Changing an antibody Fv against an HTH hxlR-type domain

The target is the HTH hxlR-type domain-containing protein from Bacillales, and the binder is an antibody Fv.

Target sequence: MALSRKKPCEELSKLEKILISIDGRYTPLLILALEKNHRFSDLLRRLPEANKQSLSTALKQLIKYEIVFKDVIKESAPQHIEYGLTEKGKRVRGVLLQMSEIL

Starting binder, heavy-chain and light-chain: VH: QVQLVQSGGEVKKPGASVKVSCKASGYSFENYMLSWVRQAPGQGLEWMGWIYAFLDETKYAQKVQGRVSMTIDTHTSTANMELRSLRSDDTAVYYCAKLPYDTGYIRYRNPMGVWGQGTTVTVSS VL: DVVMTQSPLSLPVTLGQPASISCRSSQSLLHSNGNTYLSWFQQRPGQSPRRLIYKASNRDSGVPDRFSGSGSGTDFTLKISRVEAEDVGVYYCMQDLQEPFTFGGGTKVEIK

Nothing here was measured at the bench: the structures are predicted, and the changes in binding come from a computational model that scores those predicted interfaces. Residues are numbered sequentially along each chain.

The first variant is heavy-chain L55S/R109N. L55, in CDR-H2, makes only a marginal contact with target K60. R109, in CDR-H3, forms a salt bridge with target D71, packs on I73 and shares a backbone hydrogen bond with V72. The variant is predicted to destabilize the complex by a large margin, so the parent stays as it was. Neither new side chain gets a dependable placement. Asparagine has no charge to offer D71, which may contribute, but the two changes cannot be separated.

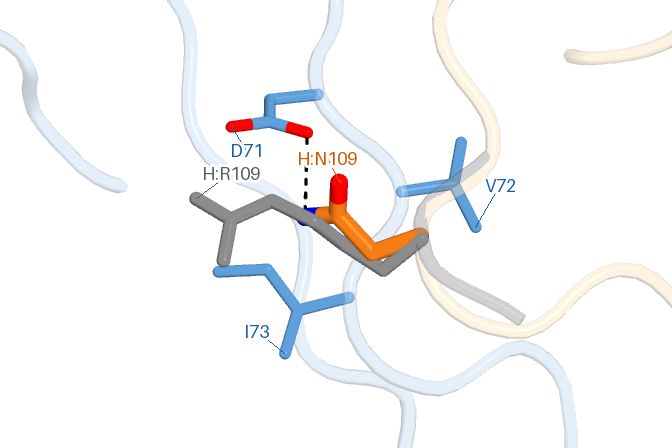
Heavy-chain R109N near target D71, V72 and I73, with the old side chain in gray, the new one in orange and the target's residues in blue. The close-ups each come from a single predicted structure, whose polar contacts are dashed; some don't hold up in repeat predictions, and the text doesn't count them.

Next comes heavy-chain F54H. F54 sits in CDR-H2 and packs on target K60, I63 and K70. The variant comes out behind in the prediction, and the parent is kept. The model does not place H54 reliably. Histidine is smaller and more polar than phenylalanine, so it probably suits the greasy contact with I63 less well.

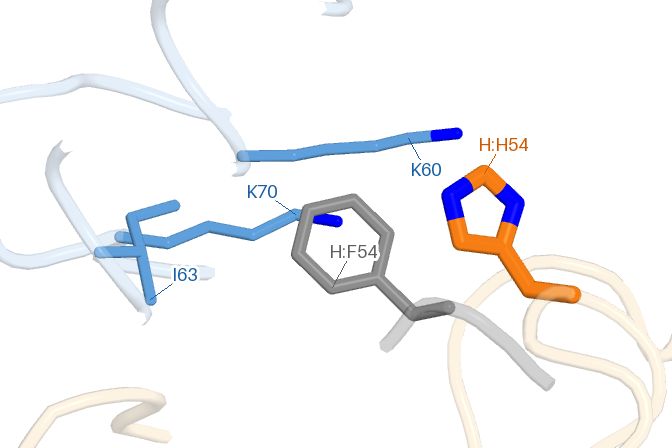
Heavy-chain F54H beside target K60, I63 and K70.

Heavy-chain M112E changes a CDR-H3 residue that has no steady contact with the target. This variant outperforms the parent in silico and becomes the new parent, so E112 is carried forward. E112 itself only grazes target E75, an acid like itself, while heavy-chain Y52 gains a hydrogen bond to K70. The contacts at position 112 don't account for the gain.

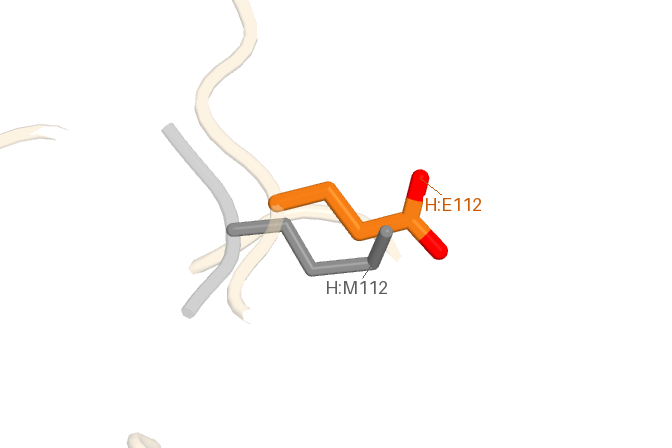
Heavy-chain M112E, with no target residue close enough to be drawn.

Heavy-chain I106Y/E112L alters two CDR-H3 positions. I106 lightly touches target K70 and V72, and E112 lies at the edge of E75. The computed result is much worse than the parent, which remains in place. Neither new residue has a trustworthy pose, so the contacts can't say which change does the harm.

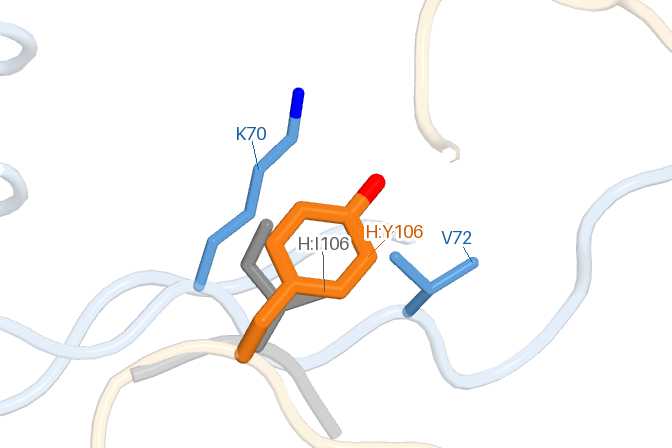
Heavy-chain I106Y near target K70 and V72.

In heavy-chain Y108R, the CDR-H3 tyrosine being replaced packs on target V72 and E75. The variant underperforms badly in silico, and the parent stands. R108 has no confident position. Arginine could in principle pair with E75, but it gives up the aromatic ring that lies against V72, and that loss may matter more.

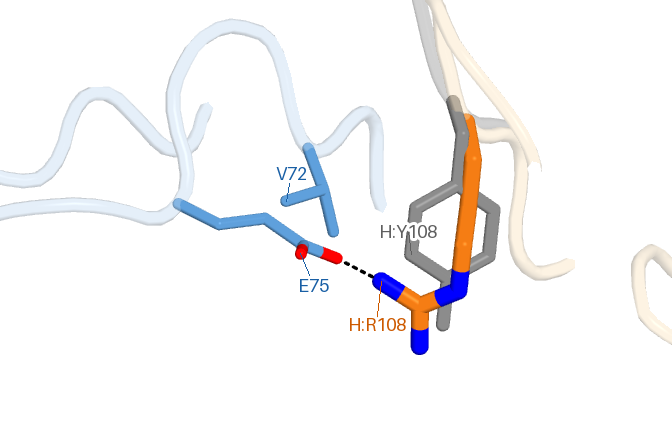
Heavy-chain Y108R alongside target V72 and E75.

Heavy-chain Y52R/N110S joins a CDR-H2 change to a CDR-H3 change. Y52 hydrogen-bonds to target K70, and N110 has slight contact with I73 and E75. The pair is predicted to destabilize the complex, and the parent is retained. Both new residues lack steady contacts, and heavy-chain L55 loses its packing on K60 and I63, although Y27 gains packing on E75. An arginine near K70 places like charges close together, a plausible handicap, but the serine's share is unknown.

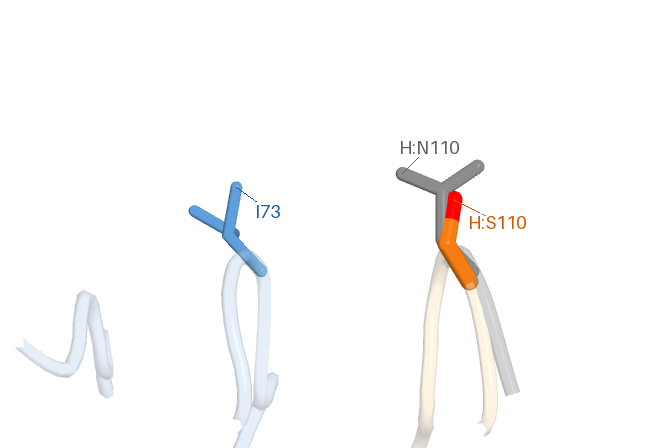
Heavy-chain N110S near target I73.

Heavy-chain I106G strips the side chain from the CDR-H3 residue that brushes target K70 and V72. It comes out behind in the prediction, leaving the parent unchanged. The modelled pose shifts: G106 now only skims F69, the hydrogen bonds that Y52 and Y105 make with K70 disappear, and R107 no longer packs on F69. N31 gains packing on K70, which does not make up the difference. Glycine's lack of a side chain may leave this part of the loop poorly anchored.

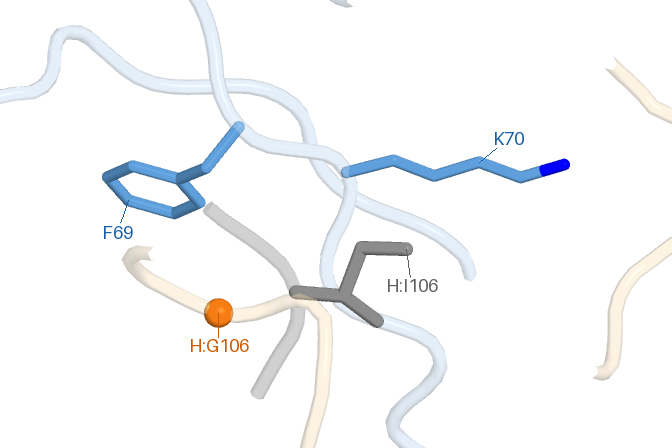
Heavy-chain I106G near target F69 and K70, with the old binder laid onto the new pose.

Heavy-chain R107A/E112H follows, both in CDR-H3. R107 packs on target F69, forms a salt bridge with D71 and shares backbone hydrogen bonds with K70 and V72; E112 barely reaches E75. The variant is predicted to bind far less well, and the parent holds. Neither replacement is placed with confidence. Alanine can supply neither the charge nor the reach of arginine, a likely part of the loss, though H112 may also contribute.

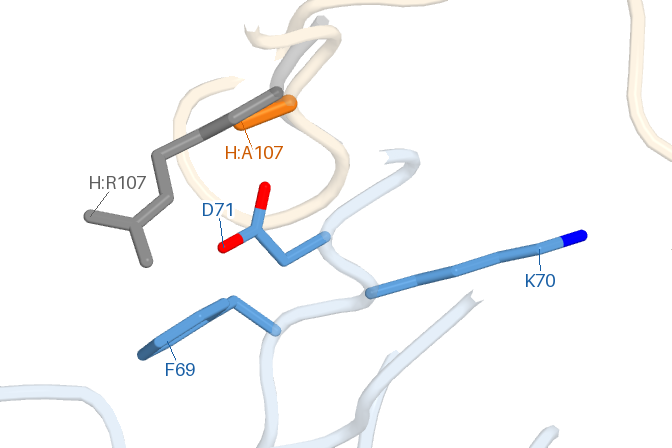
Heavy-chain R107A near target F69, K70 and D71.

Heavy-chain R107Y/R109V replaces both CDR-H3 arginines that form salt bridges with target D71. R107 also packs on F69, and R109 on I73. In silico, this variant falls far behind the parent, which is kept. No reliable pose emerges for either residue. Removing two positive charges facing one acid is a reasonable explanation, but the result doesn't divide the blame.

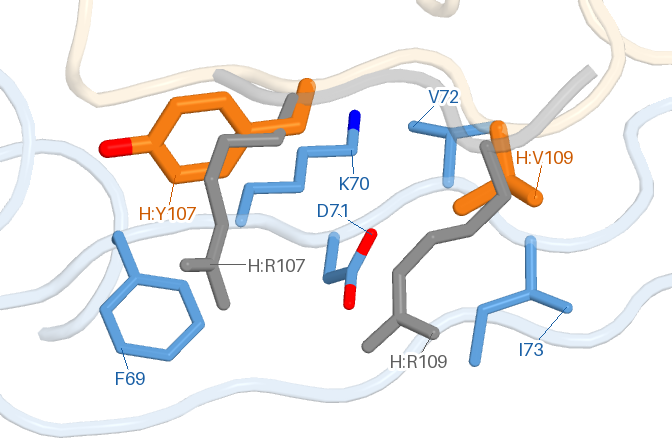
Heavy-chain R107Y/R109V with target F69, K70, D71, V72 and I73.

Heavy-chain R109K keeps the positive charge at the position that pairs with target D71 and packs on I73. The prediction puts it about level with the parent, so the change is not carried forward. K109 retains the backbone hydrogen bond with V72 and the packing on I73, but the salt bridge with D71 is no longer seen. I106 gains packing on I63, while L55 loses its own there and Y52 loses its hydrogen bond to K70. The similar charge and length of lysine may explain why it is tolerated.

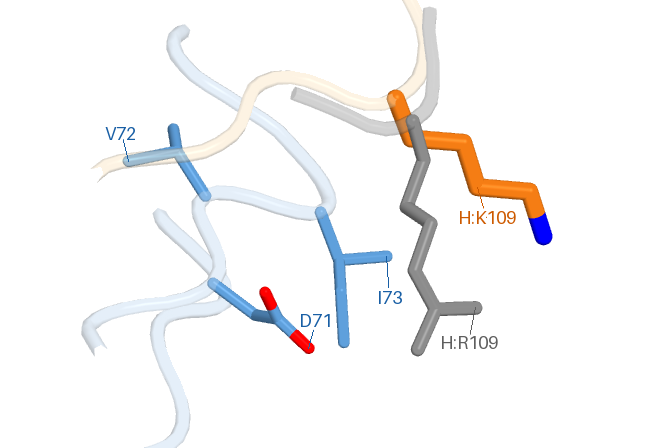
Heavy-chain R109K near target D71, V72 and I73.

Heavy-chain R107Y/Y108R changes two neighbors in CDR-H3: the arginine that packs on target F69 and pairs with D71, and the tyrosine that packs on V72 and E75. It is predicted to destabilize the complex severely, and the parent remains. Neither residue is confidently placed. The pair moves a positive charge away from the position that meets D71 and an aromatic ring away from V72, which may be why it fares poorly.

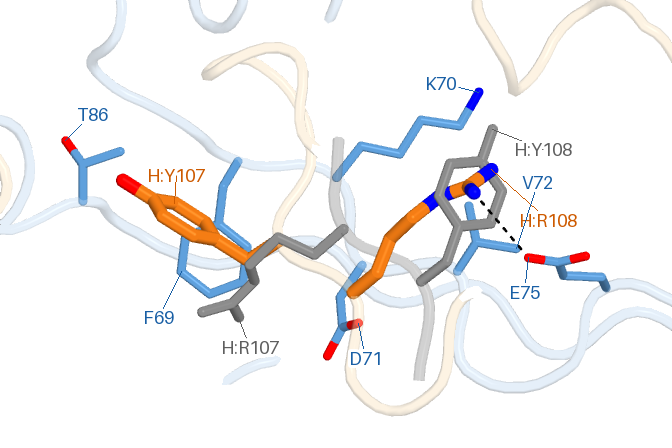
Heavy-chain R107Y/Y108R with target F69, K70, D71, V72, E75 and T86.

Heavy-chain I106Q/N110D again works within CDR-H3, where I106 has light contact with target K70 and V72, and N110 with I73 and E75. The variant is predicted to stabilize the complex, and both changes enter the new parent. Q106 now packs on K70, while D110 keeps only the faint contacts N110 had. A polar side chain may sit more comfortably beside a lysine than isoleucine does, but the gain belongs to the pair.

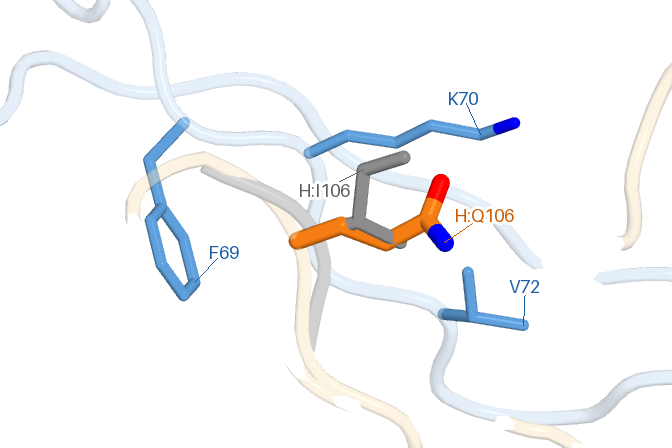
Heavy-chain I106Q near target F69, K70 and V72.

Heavy-chain R107T returns to the arginine that packs on target F69 and shares backbone hydrogen bonds with K70 and V72. The variant underperforms in the model, and the parent stays. The pose shifts. T107 hydrogen-bonds to D71 through both its side chain and its backbone, and Y105 picks up packing on F69 and T86, yet the hydrogen bonds of Y52 and Y105 with K70 are lost. Threonine is shorter than arginine and uncharged, so it probably cannot replace it fully beside D71.

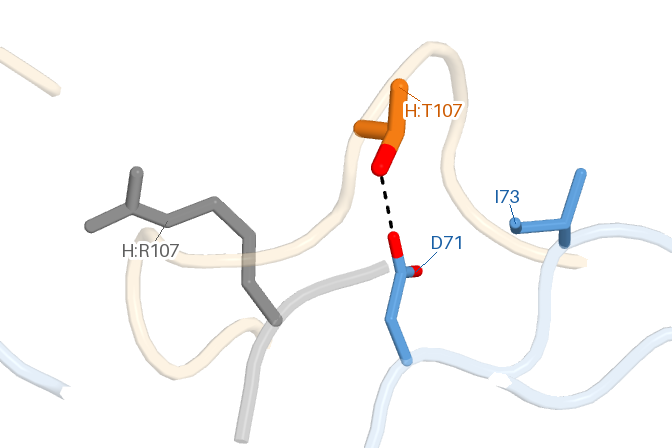
Heavy-chain R107T near target D71 and I73, with the old binder laid onto the new pose.

Heavy-chain R109D reverses the charge at the residue that forms a salt bridge with target D71. The computed outcome is far worse than the parent, which is kept. D109 has no dependable pose. Two acids facing each other would be expected to repel.

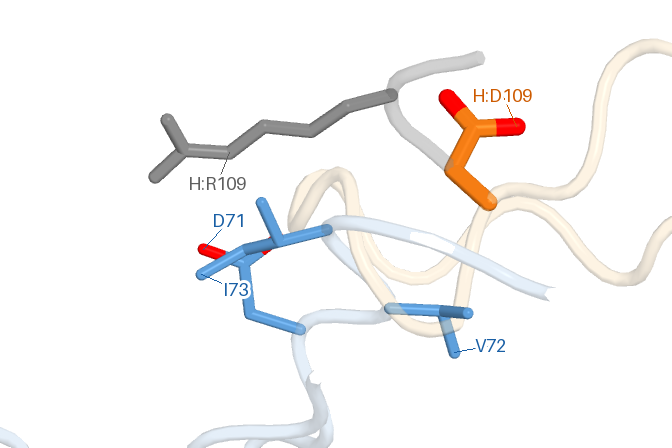
Heavy-chain R109D near target D71, V72 and I73, with the variant laid onto the earlier design's pose.

Heavy-chain A53P is combined with light-chain D60A. A53 lies in CDR-H2 and D60 in CDR-L2, and neither has a steady contact with the target. The variant comes out ahead in the prediction, and both changes are adopted. P53 and A60 still don't touch the target; instead, heavy-chain N31 gains a backbone hydrogen bond to K70, and Y32 packs on V72. How the changes lead to this is not clear from the contacts, nor is which one matters.

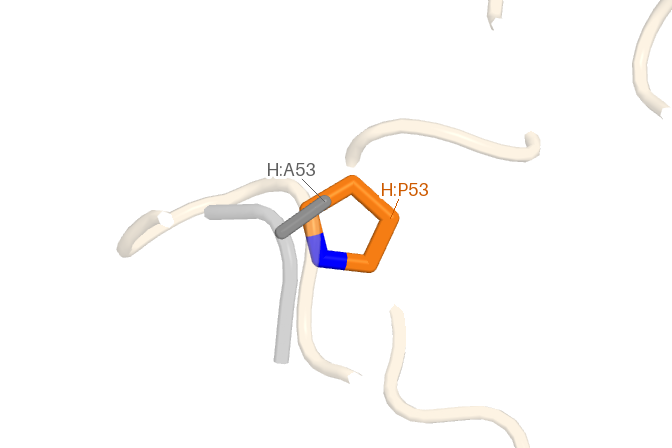
Heavy-chain A53P, with no target residue close enough to be drawn.

That last variant is the best design overall, predicted to bind far better than the start. It carries heavy-chain A53P, I106Q, N110D and M112E, and light-chain D60A.

Final binder, heavy-chain and light-chain: VH: QVQLVQSGGEVKKPGASVKVSCKASGYSFENYMLSWVRQAPGQGLEWMGWIYPFLDETKYAQKVQGRVSMTIDTHTSTANMELRSLRSDDTAVYYCAKLPYDTGYQRYRDPEGVWGQGTTVTVSS VL: DVVMTQSPLSLPVTLGQPASISCRSSQSLLHSNGNTYLSWFQQRPGQSPRRLIYKASNRASGVPDRFSGSGSGTDFTLKISRVEAEDVGVYYCMQDLQEPFTFGGGTKVEIK

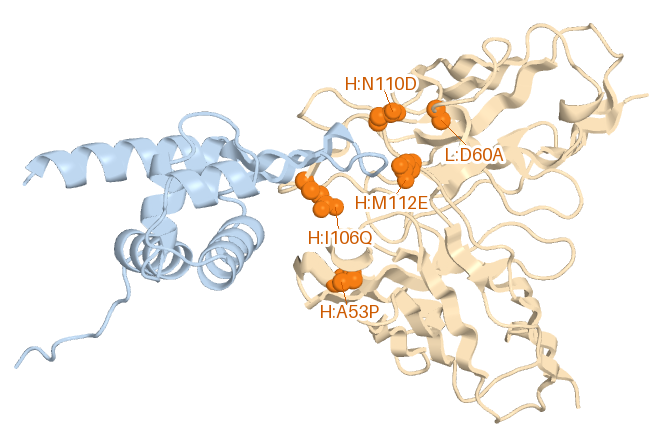
The whole final complex, with the target in pale blue, the binder in pale orange and the side chains that differ from the start as orange spheres.

What the predictions favor is a heavy-chain binder whose CDR-H3 runs along target residues 69 to 73. Around D71 they want positive charge: at 109 lysine does about as well as arginine while aspartate is much worse, and at 107 every replacement tried for arginine loses, though only threonine was tested alone. Position 108 calls for an aromatic ring against V72, and arginine is best avoided there. In CDR-H2, F54 suits the patch formed by K60, I63 and K70 better than histidine does. Near K70, the hydrogen bond from Y52 looks worth keeping, although arginine there was tested only alongside another change. At 106 glycine is a poor choice, and glutamine looks promising but was tested only together with N110D. Glutamate at 112 is favored over methionine for reasons the contacts leave open. The gain from A53P and D60A shows that changes away from the target can matter in the model, without showing which of the two to credit.